The starting design is a 122-residue nanobody modelled against a predicted metal-binding protein from Bacillota.

Target sequence: MKNIAILTCLKANDVCTGASCLDAFYNKKGFFTQYTNDDTKLVAFWTCNGCDEVLLNNQEGLLEKLERILSVKTDIVHVGICTEIIDEQTHKKVLCPKIQEIVDFLQKNNIKVVFGTHK

Starting nanobody: QVQLQESGGGLVQPGGSLRLSCAASGFTSSYGIMSWVRQAPGEGREWVSSIIVQSGSTYYADSVKGRFTIARDNVKNTLYLLMDSLKSDDTAVYYCAKKEEYGPYSPFEKYWGQGTQVTVSS

Computed backbone of the complex, before any changes:
């Protein structure tokens, strides 16, 4: 049994229902094809708590999310492409700084991170 | 049955140091988040620092980074806040809080101590 979580961008909730990520997980498509011979459980579908935009940067709430990810025994977190932003200086896609902080926490706690869901 | 008891507050001069303690009893889990939150007169509560119990990861508000240190003694079940380079705007009642996690799918329950007064004045 592998405990999988999906991490997406809070801002993407303006237009994203998560349907493509859930379909890919359920049907083992995209980056979930690696689990064809595994039993998997989706233990969390979550976001950061915001960044420099209109959403509040709630640090206490983020710590509660991080604790929960540990307590549900998460093995692997798949990070959605919606967490990428354009770097103003290089014009290249980079990981959102807030998501990078979460990824650093996950890796420090021996949770594998895969960048990709349905694509 | 669950209790949080703060101590170590007092009057100190600017630039001084204090160590706050929070004795935790009645908690049965190695999970949750322990925090220090402060409230200055006439102001709302301000998050100061937290530690994630399982991982030992620590976090600080920008206003206290580099001056305050949160630490936890698992054997004594005691939370500490080491405060250095104190300023007059650190004057507040400091509360110990715990978000207790009784199970991985249960809501967190939040508990508060009664607070300890820290006063920084010349």
């Amino acid at each position: 049994m592998k405990n999988i979580a999906i991490l997406t961008c809070l801002k993407a909730n303006d237009v994203c229902t998560g349907a493509s990520c859930l379909d890919a997980f359920y049907n083992k498509k995209g980056f979930f094809t690696q689990y064809t011979n595994d039993d998997t459980k989706l233990v969390a579908f979550w976001t950061c708590n915001g960044c420099d935009e209109v959403l509040l940067n709630n640090q206490e709430g983020l710590l509660e999310k991080l604790e929960r990810i540990l307590s549900v025994k998460t093995d692997i977190v798949h990070v959605g492409i919606c967490t990428e932003i354009i770097d103003e200086q290089t014009h290249k896609k980079v990981l959102c700084p807030k998501i990078q902080e979460i990824v650093d926490f996950l890796q420090k706690n021996n949770i594998k991170v895969v960048f990709g869901t349905h694509k | 049955q669950v209790q949080l008891q703060e101590s170590g507050g007092g009057l100190v001069q600017p630039g001084g140091s204090l160590r706050l303690s929070c004795a935790a009893s009645g908690f049965t889990s190695s999970y949750g988040i322990m925090s220090w939150v402060r409230q200055a007169p006439g102001e709302g509560r301000e998050w100061v620092s937290s530690i994630i119990v399982q991982s030992g990861s620590t976090y600080y508000a920008d206003s206290v980074k580099g001056r305050f240190t949160i630490a936890r003694d698992n054997v004594k079940n005691t939370l500490y806040l080491l405060m250095d380079s104190l300023k007059s705007d650190d004057t507040a009642v400091y509360y110990c809080a715990k978000k207790e996690e009784y199970g991985p799918y249960s809501p967190f329950e939040k508990y508060w101590g009664q607070g300890t007064q820290v006063t920084v004045s010349s």

The nanobody sits mainly along the target helix running from Gln59 to Val72. Its Ile33, Ile52 and Tyr59 gather around a nonpolar patch formed by target Leu63, Leu66 and Phe105, while CDR3 covers target Glu64, Arg68, Ser71 and Val72. Numbering is sequential along each chain and follows no antibody scheme. All structures and outcomes here are computed, and no binding has been measured.

The first variant changes binder Gln54 to His in CDR2, where the glutamine rests against target Leu70. It comes out behind the start in the prediction. The complex has no reliable placement, so the contacts cannot say why. Gln54 stays.

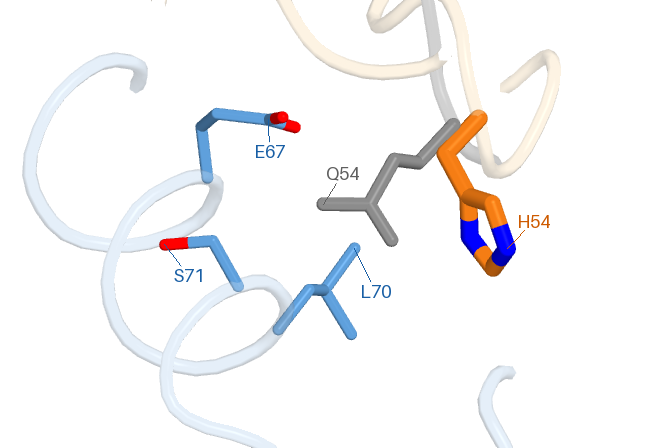
Gln54 to His, with the old side chain in gray, the new one in orange, and target Glu67, Leu70 and Ser71 in blue. In every panel, a dashed line is a polar contact in that particular model; the text follows the consensus of the predictions, so the two can differ.

Also in CDR2, Ile52 to Leu alters a residue touching target Leu66, Glu67 and Phe105. Predicted binding is stronger, and this becomes the best design so far. Leu52 lies against target Leu63 and Phe105, binder Tyr31 gains contact with target Glu67, Leu70 and Ser71, and binder Glu101 is no longer close to the like-charged Glu67. Moving the side chain's branch outward probably fits the nonpolar patch better.

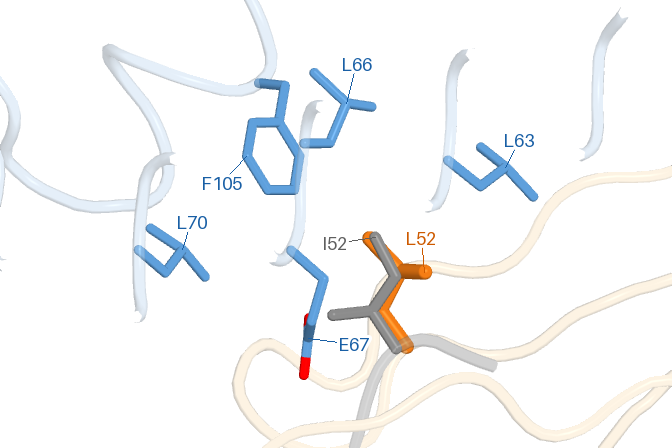
Ile52 to Leu, with target Leu63, Leu66, Glu67, Leu70 and Phe105.

With Leu52 carried forward, Ile33 to His changes a CDR1 residue lying against target Leu63, Glu64 and Glu67. The variant falls far behind in the prediction. No trustworthy pose emerges, though a polar ring may be a poor substitute for an aliphatic group beside Leu63.

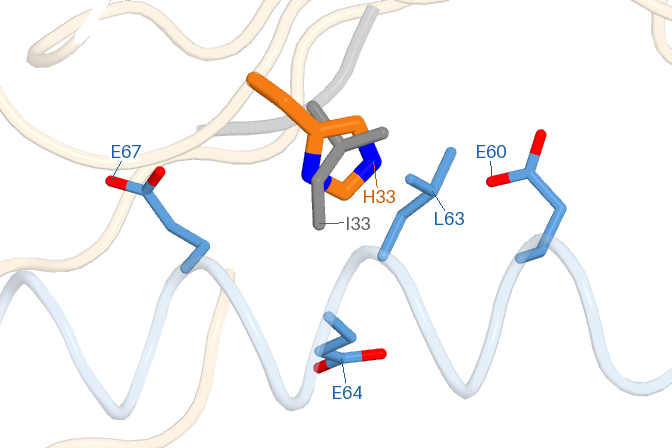
Ile33 to His, with target Glu60, Leu63, Glu64 and Glu67.

Next is binder Gln54 to Phe. In the best design so far, the glutamine touches target Leu70 and hydrogen-bonds through its backbone to target Glu67. Predicted binding is much weaker. The placement is uncertain, so it is only a guess that the rigid ring is too bulky here.

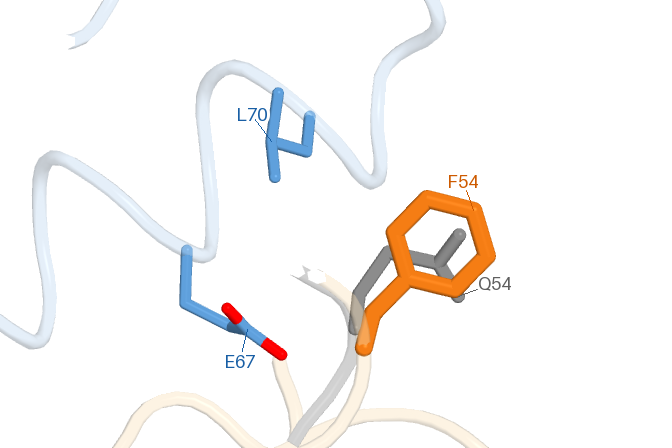
Gln54 to Phe, laid onto the earlier design's pose, with target Glu67 and Leu70.

Binder Leu52 to Arg puts a charged side chain where leucine meets target Leu63 and Phe105. The prediction puts it far behind. There is no dependable structure to inspect, but burying a charge among nonpolar groups is likely to be costly.

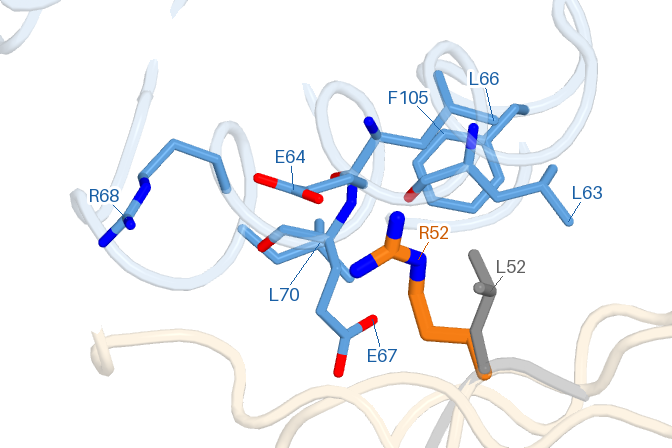
Leu52 to Arg, laid onto the earlier design's pose, with target residues including Leu63, Leu66, Glu67 and Phe105.

Binder Leu52 to Gln offers the same target residues, Leu63 and Phe105, a neutral amide. Predicted binding is again much weaker, and the nanobody finds no convincing position. Taken with arginine, this suggests that the patch disfavors polar groups whether or not they carry a charge. Leu52 stays.

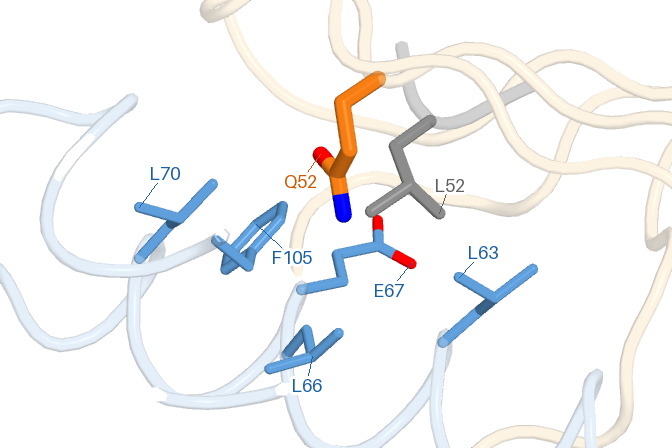
Leu52 to Gln, with target Leu63, Leu66, Glu67, Leu70 and Phe105.

Binder Gln54 to Ile places a branched hydrocarbon at the position contacting target Glu67 and Leu70. It comes out behind in the prediction, with a pose too uncertain to interpret. Having Leu70 nearby is apparently not enough to make this position favor a nonpolar residue.

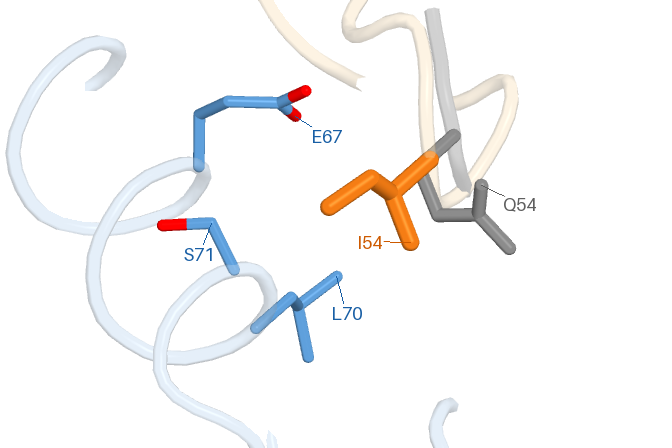
Gln54 to Ile, with target Glu67, Leu70 and Ser71.

In CDR1, Tyr31 to Ala removes a ring that lies across target Glu67, Leu70 and Ser71 and hydrogen-bonds to target Lys73. Predicted binding is much stronger, and Ala31 joins Leu52 in the best design so far. The alanine only grazes Glu67 and Ser71, and binder Phe108 loses contact with target Arg68. However, binder Gln54 gains hydrogen bonds to the backbone and side chain of Glu67, and Leu52 reaches target Leu66. The tyrosine may have been keeping CDR2 from seating fully.

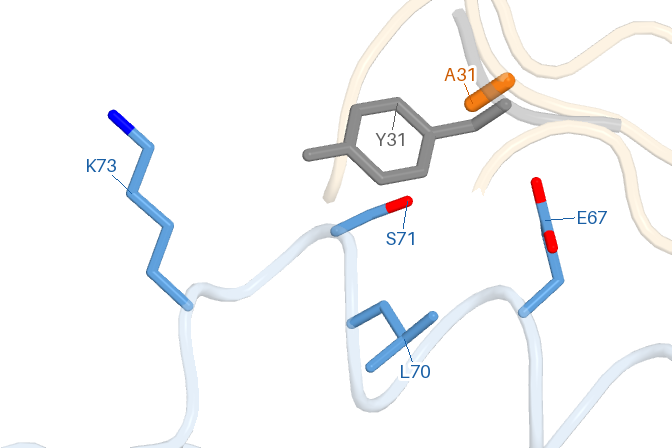
Tyr31 to Ala, with target Glu67, Leu70, Ser71 and Lys73.

Val53 to Leu lengthens a CDR2 residue that only brushes target Glu67. The prediction is essentially unchanged. Leucine makes the same marginal contact, which suggests that this side chain contributes little to the interface. Val53 is kept.

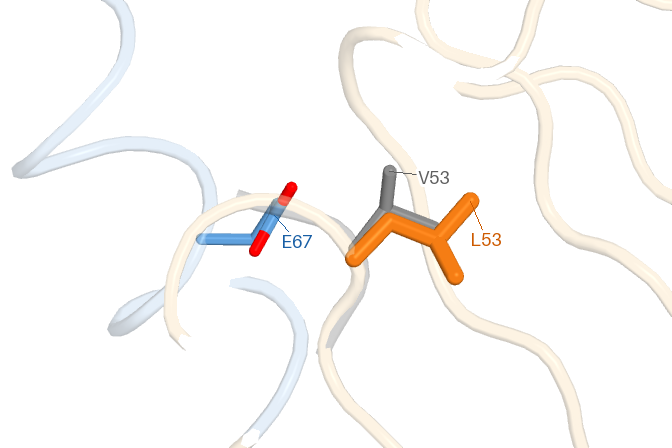
Val53 to Leu, with target Glu67.

In CDR3, Glu101 to Leu replaces an acid that forms a salt bridge with target Arg68, hydrogen-bonds to target Ser71 and, in the current model, sits near target Glu67. The variant comes out ahead in the prediction and becomes the best design so far. Leu101 rests on Arg68 and binder Lys99 settles against target Glu64, while binder Gly103 loses its backbone hydrogen bond to Arg68. Nonpolar contact and relief from repulsion by Glu67 probably outweigh the lost polar bonds.

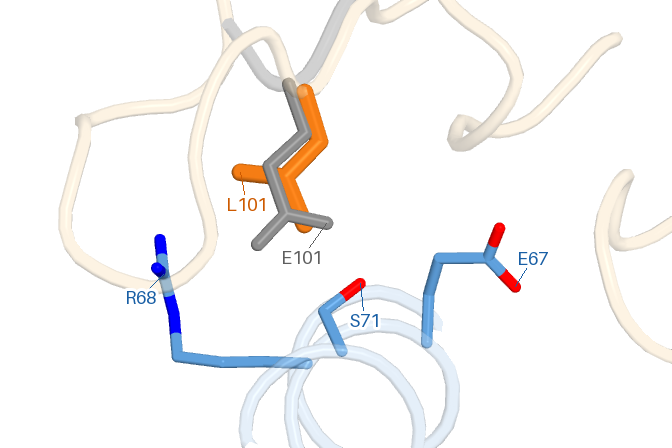
Glu101 to Leu, with target Glu67, Arg68 and Ser71.

Binder Gln54 to Arg follows. By now the glutamine hydrogen-bonds to target Ser71 and to both the backbone and side chain of target Glu67, while lying against Glu67 and Leu70. Predicted binding is weaker. Arginine touches the same residues but keeps only the hydrogen bond from its own backbone, and binder Leu52 loses target Leu66. A positive charge near Glu67 seems unable to replace an amide that both donates and accepts hydrogen bonds.

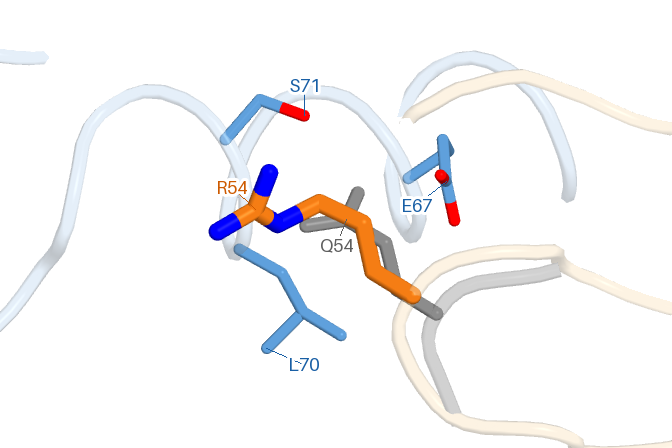
Gln54 to Arg, with target Glu67, Leu70 and Ser71.

Binder Leu101 to Thr shortens the side chain resting on target Arg68. This one falls behind in the prediction. Threonine hardly reaches Arg68, and contacts from binder Lys99 to target Glu64 and from binder Pro104 to target Ser71 loosen. Binder Ile33, Gly103 and Phe108 gain contacts, but these apparently do not make up for leucine's longer nonpolar surface.

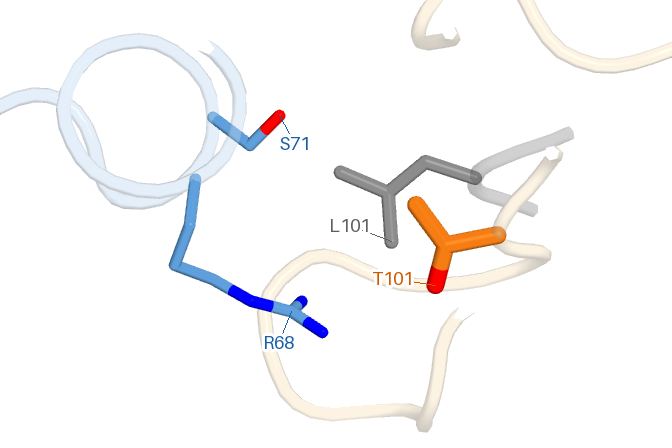
Leu101 to Thr, with target Arg68 and Ser71.

Gly32 to Arg adds a side chain to a CDR1 residue whose backbone hydrogen-bonds to target Glu67. Predicted binding is much weaker. Arg32 forms a salt bridge with Glu67 and binder Ser57 gains a hydrogen bond to target Lys108, but the original backbone bond disappears, as do the hydrogen bonds between binder Gln54 and Glu67. The arginine likely disrupts a network worth more than the new charge pair.

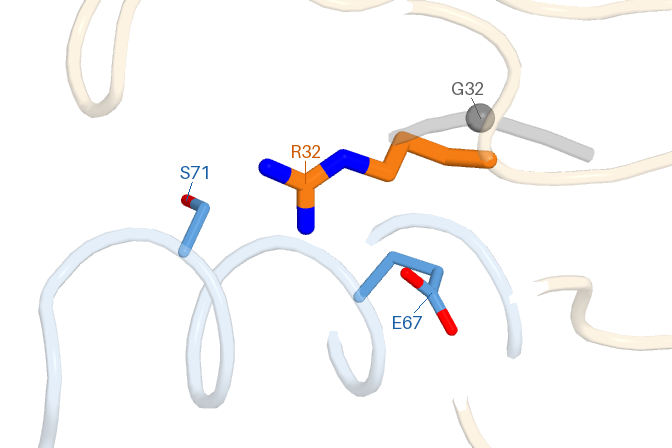
Gly32 to Arg, with target Glu67 and Ser71.

Binder Gln54 to Trp puts a large ring in place of the amide that bonds to target Glu67 and Ser71 beside Leu70. It lands far behind in the prediction. Tryptophan keeps its backbone bond to Glu67 and touches Leu70, but the side-chain hydrogen bonds are gone. Binder Leu52 also loses target Leu66, and binder Leu101 loses target Arg68, suggesting that the bulk unsettles the wider interface.

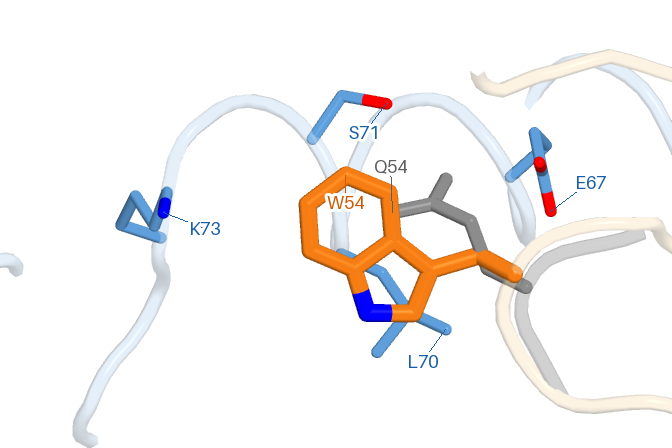
Gln54 to Trp, with target Glu67, Leu70, Ser71 and Lys73.

Binder Leu101 to Asp swaps the nonpolar contact with target Arg68 for a short acid. Predicted binding is much weaker. Asp101 forms a salt bridge with Arg68 and a hydrogen bond to target Ser71, while binder Tyr105 loses target Val72. As with glutamate, these polar bonds may not repay the cost of removing water from a carboxylate.

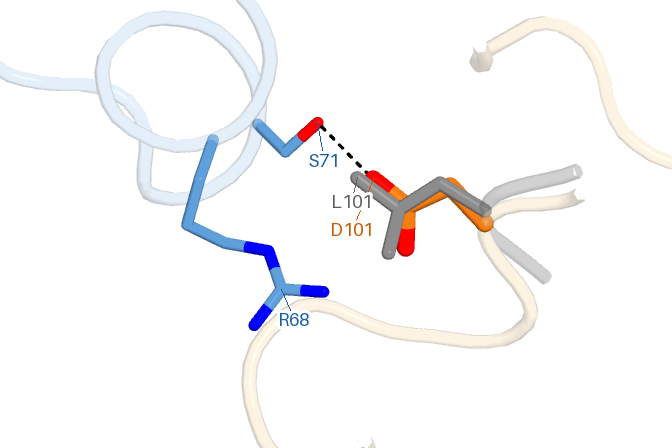
Leu101 to Asp, with target Arg68 and Ser71.

The best design overall carries Tyr31 to Ala, Ile52 to Leu and Glu101 to Leu. It comes out far ahead of the start in the prediction, with a confidently modelled interface.

Final nanobody: QVQLQESGGGLVQPGGSLRLSCAASGFTSSAGIMSWVRQAPGEGREWVSSILVQSGSTYYADSVKGRFTIARDNVKNTLYLLMDSLKSDDTAVYYCAKKELYGPYSPFEKYWGQGTQVTVSS

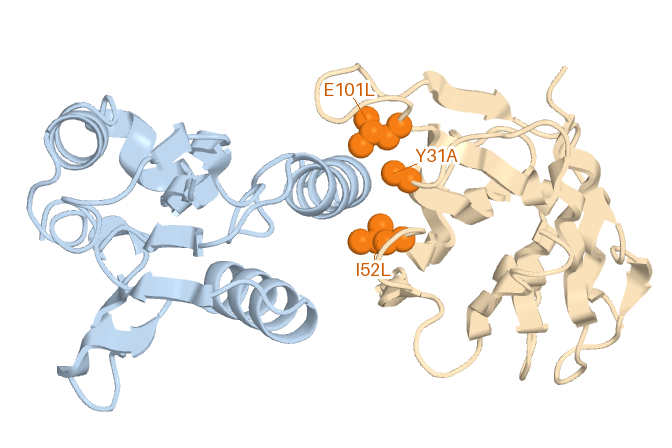
The final complex, with the target in pale blue, the binder in pale orange and the side chains that differ from the start as orange spheres.

Against this target, the predictions favor aliphatic side chains on the nonpolar patch: binder Leu52 against target Leu63, Leu66 and Phe105, and binder Ile33 against target Leu63 and Glu64. Around target Glu67 they favor hydrogen bonds from binder Gln54 and the Gly32 backbone, with a small residue at 31 that seems to leave them room. At binder position 101, leucine against target Arg68 is preferred to threonine or either acid. Binder Trp47, Tyr59, Lys99, Pro104, Tyr105, Ser106 and Phe108 also support the modelled interface but are not varied, and position 53 accepts valine or leucine.

The predictions disfavor polar residues at binder position 52, histidine at 33, tyrosine at 31, arginine at 32 and every replacement tried for Gln54, especially phenylalanine and tryptophan. They also caution against choosing a residue for its salt bridge alone, since at both 32 and 101 an uncharged residue comes out ahead of those that form one.